Q: What surface does this antibody Fv cover on its target, DNA polymerase beta subunit from Ferroplasma?

The target sequence, possibly a single domain, is: MQKKYSNSVPKIYKLDYKLIMDKLKEYANRCEAKGSVLTILIGSLAKKDYSPFSDADIVIINKTQKNIIDFLAPDMPIDIEPRLYTINEIYNMSKEKKRIVYEMVKNGIVLSGDKDLLDKIRELYYR

The starting Fv is: VH: QVQLVQSGAEVKKPGASVKVSCKASGYTFTSYDIHWVRQAPGQGLEWMGYIRIHTGRAKYNEKFKGKATMTSDTSASTAYMELSSLRSDDTAVYYCARGDPSDFALDYWGQGTTVTVSS VL: DIVMTQSPSTLSASVGDRVTITCKASQSIETGLAWYQQKPGKAPKLLISDASKLQSGVPSRFSGSGSGTEFTLTISSLQPDDFATYFCQQNYSKPLTFGQGTKLEIK

A: It covers a patch of helices, strands and loops, where charged target residues such as D55, R83, K98 and R99 mix with hydrophobic I68 and I100. Every structure and outcome here is a computed prediction, not a laboratory measurement. Binder residues are marked heavy or light, and all others are the target's. Numbering runs sequentially along each chain.

Q: Heavy S102, in CDR-H3, rests against I100 and makes backbone hydrogen bonds with R99 and I100. How does binding shift, if at all, with heavy S102→G?

A: It is predicted to shift downward, so the start remains the incumbent. Glycine keeps the backbone bonds, and light E30 gains a hydrogen bond to N107, but this position and heavy F104 both lose contact with I100. That lost packing probably accounts for the drop.

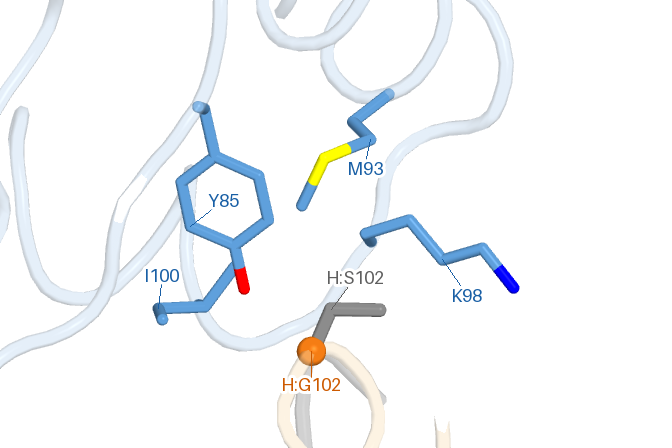
Heavy S102→G is shown with the old side chain gray, the new one orange, and target Y85, M93, K98 and I100 blue. In every panel, a dashed line is a polar contact in that particular model; the text goes by what most predictions agree on, which may be fewer bonds.

Q: Heavy K59, in CDR-H2, forms a salt bridge with D55. Is binding lower or higher after heavy K59→N?

A: Much lower in the prediction, with no reliable bound arrangement. Short, neutral asparagine presumably cannot replace the charge pairing.

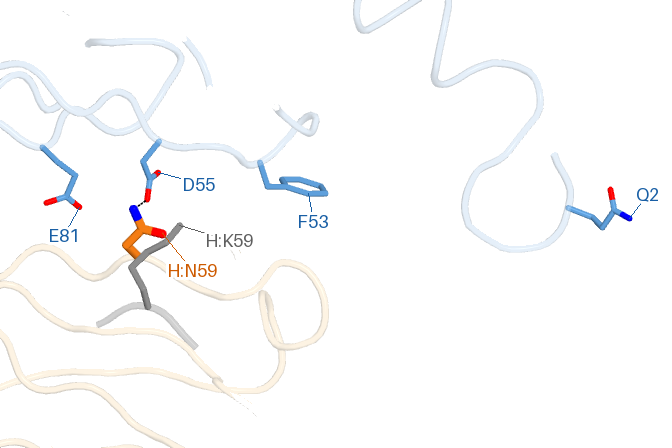
Heavy K59→N is shown with target F53, D55 and E81.

Q: Heavy H54, also in CDR-H2, lies against I68. Is heavy H54→Y likely to harm binding?

A: No, it is predicted to be neutral, and the incumbent stays. Tyrosine also touches I68, so one ring apparently serves as well as the other.

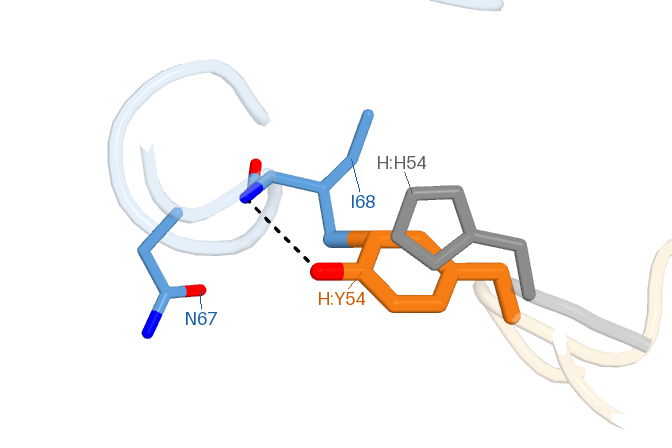
Heavy H54→Y is shown with target N67 and I68.

Q: Light S93, in CDR-L3, grazes D49. Which way does light S93→Y move binding?

A: Sharply downward, as modelled. The candidate has no dependable pose, so crowding by the large ring is only a possible explanation.

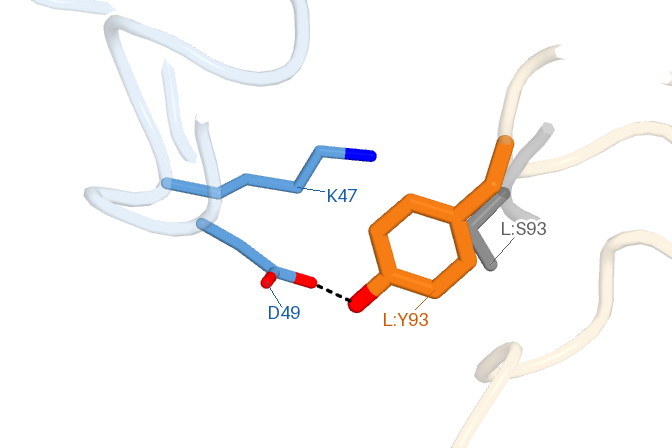
Light S93→Y is shown with target K47 and D49.

Q: Light N91, in the same loop, only brushes R99. Is binding weaker or stronger with light N91→D?

A: It is predicted to be stronger, and this candidate becomes the incumbent. Aspartate forms a salt bridge with R99, while light E30 gains a hydrogen bond to N107. Adding a complementary charge without extra bulk likely explains the gain.

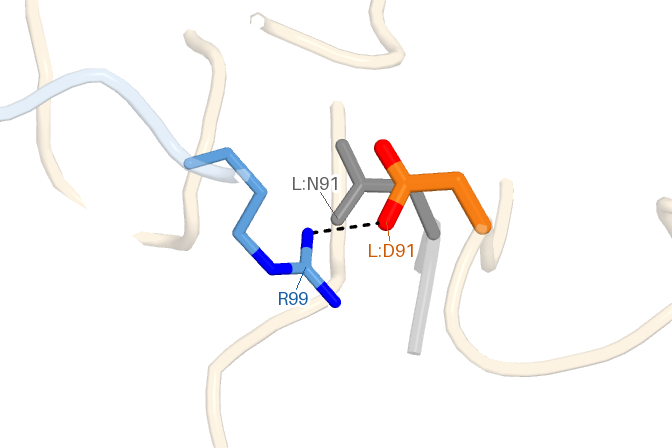
Light N91→D is shown with target R99.

Q: Light E30, in CDR-L1, now hydrogen-bonds to Y102 and N107 but sits near the similarly charged E103. Would light E30→L be harmful?

A: Yes, it is predicted to be very harmful, leaving no convincing pose. Leucine cannot make those hydrogen bonds, which may matter more than relieving the repulsion.

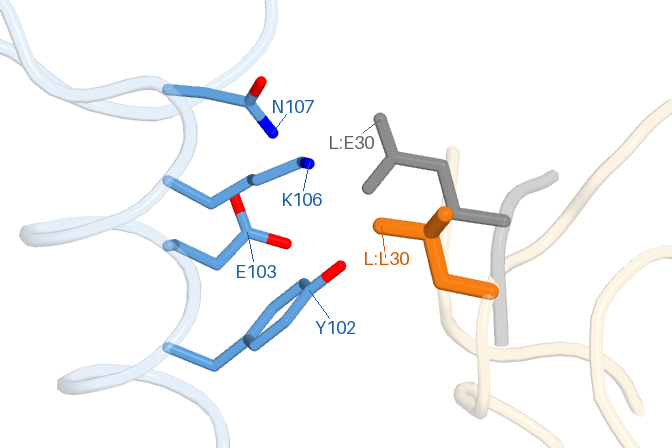
Light E30→L is shown with target Y102, E103, K106 and N107.

Q: Returning to heavy S102, with its backbone bonds and its contact with I100, how does binding shift with heavy S102→F?

A: Predicted binding falls steeply, and the Fv's placement becomes uncertain. A bulky, rigid ring may not fit where the two backbones come so close.

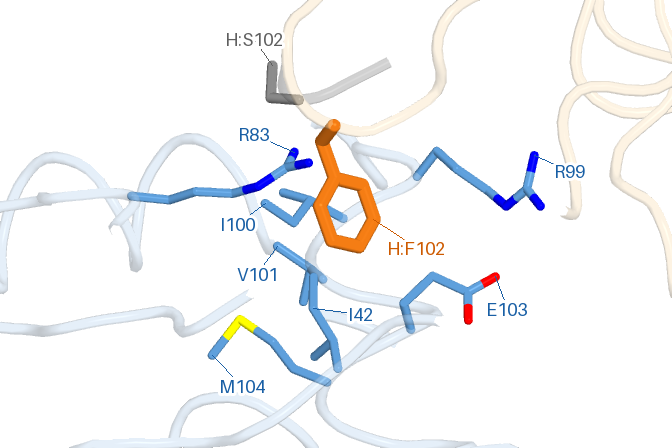
Heavy S102→F is laid onto the earlier design's pose, with target residues including R83, R99, I100 and E103.

Q: Light Q27, in CDR-L1, hydrogen-bonds to D49. Is binding lower or higher after light Q27→S?

A: Neither; the prediction is essentially the same, and the incumbent stays. Serine makes no lasting target contact, suggesting that this bond is dispensable.

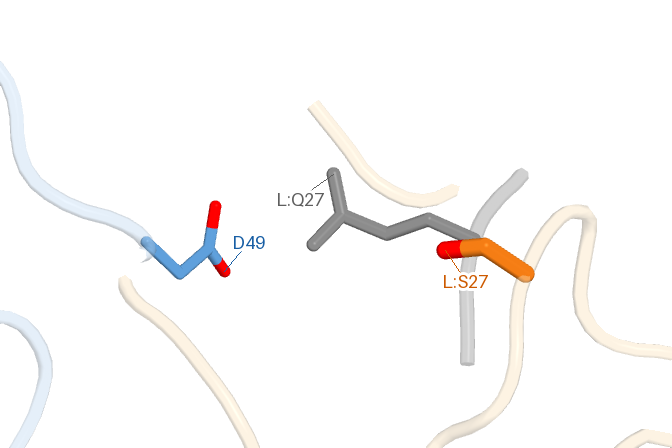
Light Q27→S is shown with target D49.

Q: Heavy P101, in CDR-H3, hydrogen-bonds through its backbone to R83. Is heavy P101→A likely to hurt?

A: Yes, a large loss is predicted, with no trustworthy pose. Alanine has the same backbone carbonyl, so proline's contribution is probably to hold the loop in shape.

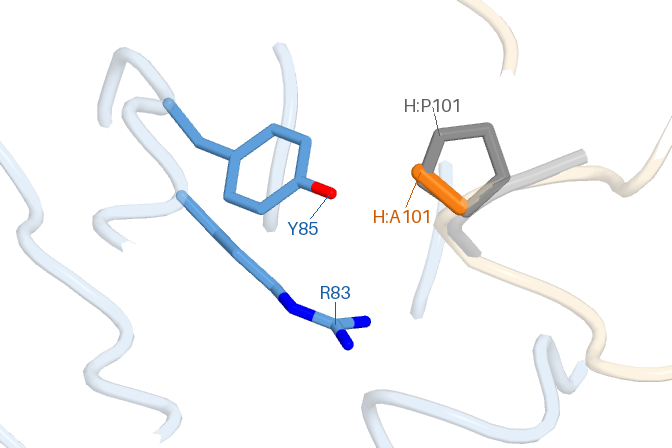
Heavy P101→A is shown with target R83 and Y85.

Q: Light Y92, in CDR-L3, leans on K47 and bonds to it through the backbone. Does light Y92→L shift binding?

A: It shifts far downward in the prediction, and no clear complex emerges. A flat aromatic face may support the long lysine side chain better than branched leucine can.

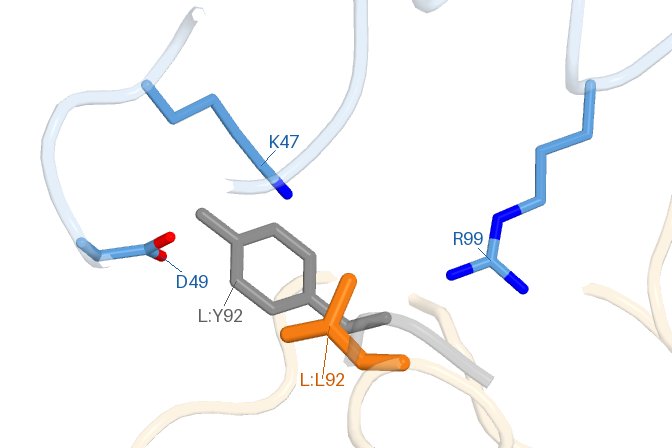
Light Y92→L is shown with target K47, D49 and R99.

Q: Heavy H54 still rests on I68. Is binding lower or higher with heavy H54→L?

A: Higher, as computed, so this mutation joins light N91→D in the incumbent. Leucine touches the same I68, and the contacts alone do not explain the gain. An aliphatic side chain may fit isoleucine better than the more polar histidine or tyrosine rings.

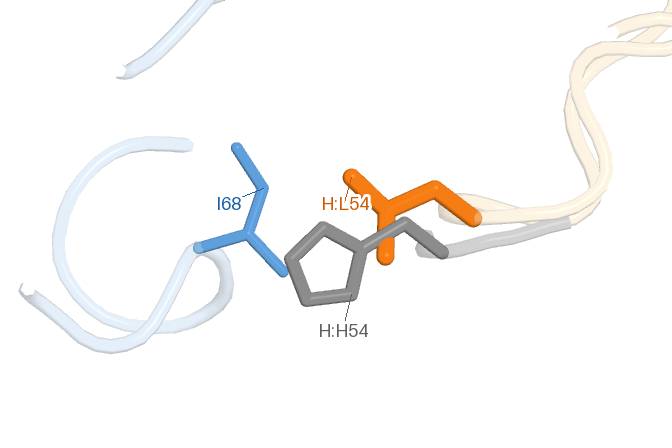
Heavy H54→L is shown with target I68.

Q: Heavy D100, in CDR-H3, forms a salt bridge with K98. Is heavy D100→E likely to be harmful?

A: Yes, the predicted harm is severe, with no reliable pose. The charge is unchanged, so the extra length probably disturbs the local geometry.

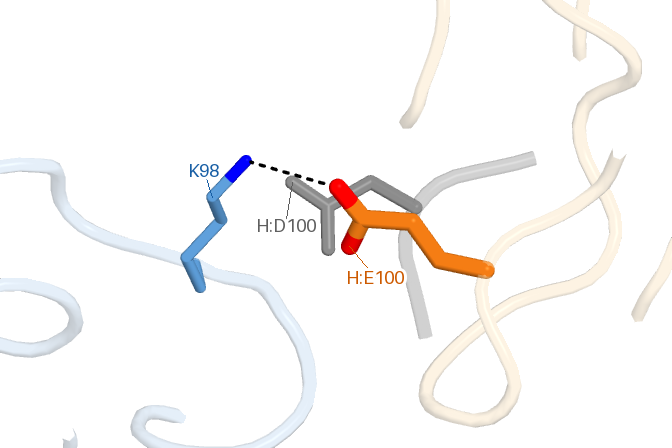
Heavy D100→E is shown with target K98.

Q: Back at light S93, which just reaches D49, how does binding respond to light S93→W?

A: Modelled binding drops sharply. Tryptophan lies against K47 and D49, but heavy F104 loses its contact with E103, and light E30 parts from E103 and N107. Bulk here seems to displace other contacts, which would also fit the tyrosine result.

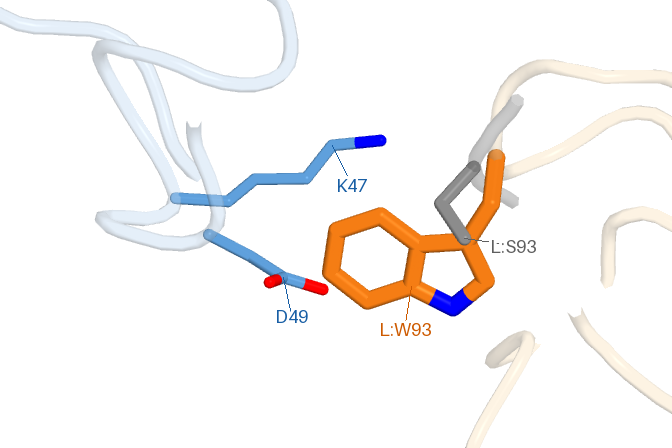
Light S93→W is shown with target K47 and D49.

Q: Light G32, in CDR-L1, makes glancing contact with R99. Is binding weaker or stronger after light G32→D?

A: It is predicted to be far weaker, with no settled pose. An acid could attract R99, but there may be no room for a side chain, or the loop may need glycine's backbone freedom.

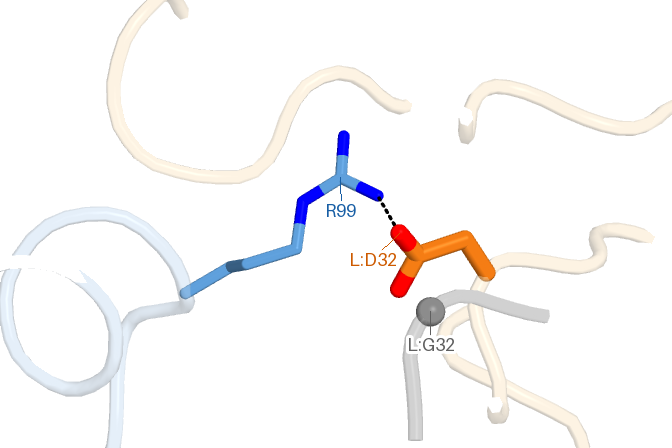
Light G32→D is shown with target R99.

Q: Heavy R57, in CDR-H2, bonds to the I80 backbone and forms a salt bridge with E81. Would heavy R57→D hurt binding?

A: Yes, it is expected to. Aspartate holds no steady contact, probably because it is shorter and shares the charge of E81. New hydrogen bonds from heavy Y50 to E81 and from light K53 to the K97 backbone apparently do not compensate.

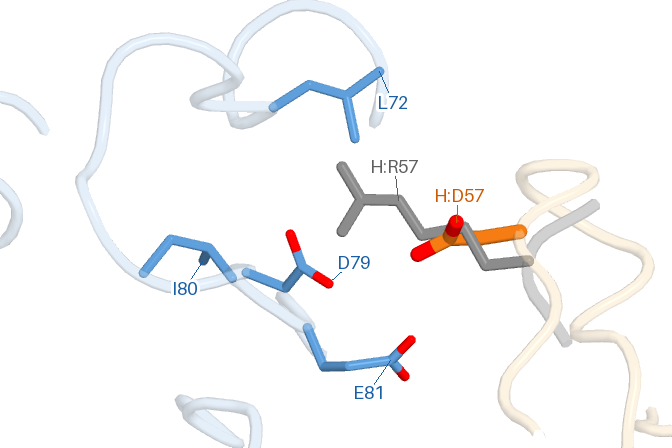
Heavy R57→D is shown with target L72, D79, I80 and E81.

Q: Heavy S102 still touches I100 and bonds to the target's backbone. Which way does binding go with heavy S102→Q?

A: Upward in the prediction, and the incumbent takes on this mutation. Glutamine preserves the backbone bonds with R99 and I100 while nestling against Y85, M93 and K98. Its flexible chain plausibly fills space that glycine and serine leave empty, without phenylalanine's rigid bulk.

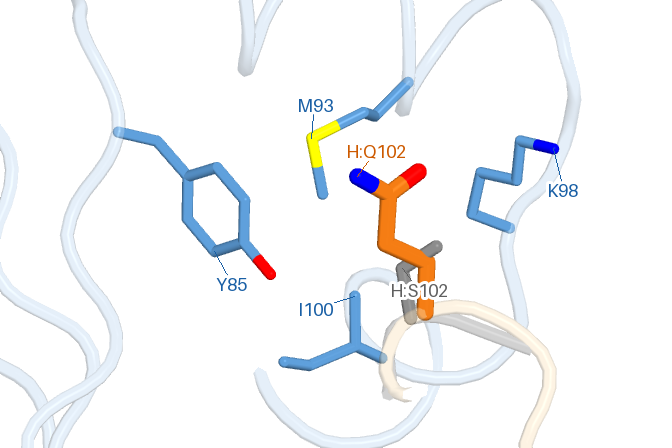
Heavy S102→Q is shown with target Y85, M93, K98 and I100.

Q: Heavy Y50, in CDR-H2, has no persistent target contact. Is binding lower or higher after heavy Y50→E?

A: Neither; predicted binding is about the same, and the incumbent stays. Glutamate makes no lasting contact either. Heavy K59 loses a salt bridge with D79 and lies against E81, near the positive R83, while heavy P101 loses its bond to R83. These changes do not readily explain the neutral result.

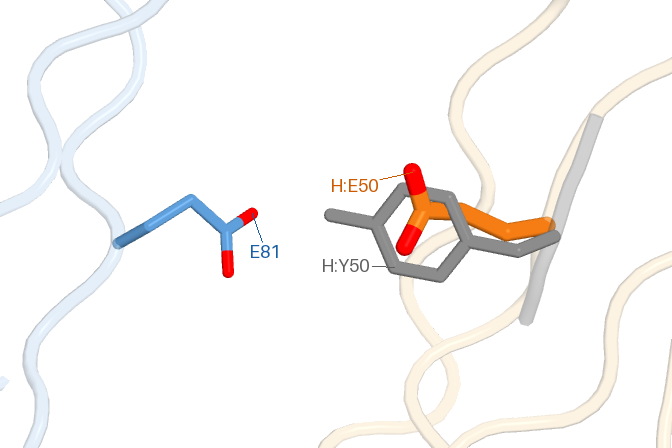
Heavy Y50→E is shown with target E81.

Q: Which candidate is best overall?

A: The one carrying light N91→D / heavy H54→L / heavy S102→Q. It is predicted to bind far better than the start, with a confidently modelled interface.

Its sequence is: VH: QVQLVQSGAEVKKPGASVKVSCKASGYTFTSYDIHWVRQAPGQGLEWMGYIRILTGRAKYNEKFKGKATMTSDTSASTAYMELSSLRSDDTAVYYCARGDPQDFALDYWGQGTTVTVSS VL: DIVMTQSPSTLSASVGDRVTITCKASQSIETGLAWYQQKPGKAPKLLISDASKLQSGVPSRFSGSGSGTEFTLTISSLQPDDFATYFCQQDYSKPLTFGQGTKLEIK

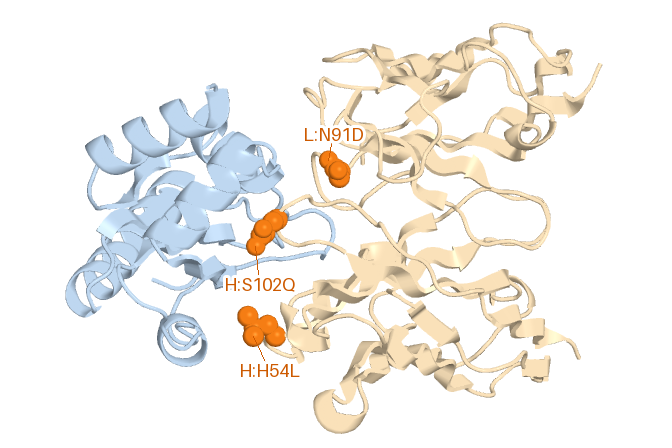
The whole final complex is shown with the target pale blue, the binder pale orange, and side chains that differ from the start as orange spheres.

Q: What does this target want from a binder?

A: The predictions favor a CDR-H3 that pairs with the backbone of R99 and I100, with a long, flexible glutamine at heavy 102. Around it, they prefer short, acidic heavy D100 and rigid heavy P101. In the final model, heavy D103 supplies the salt bridge to K98 and heavy F104 covers R99, I100 and E103, though neither is varied here.

In CDR-H2, they favor aliphatic leucine at heavy 54 against I68, and long, positive side chains at heavy 57 and 59 facing D55, D79 and E81. On the light chain, they favor aspartate at light 91 for R99, an aromatic ring at light 92 for K47, and hydrogen-bonding glutamate at light 30 for Y102 and N107.

They disfavor large rings at light 93 or heavy 102, glycine at heavy 102, and an acid in place of light G32 or heavy R57. Matching charge and adding contact appear to help only where the side chain also fits.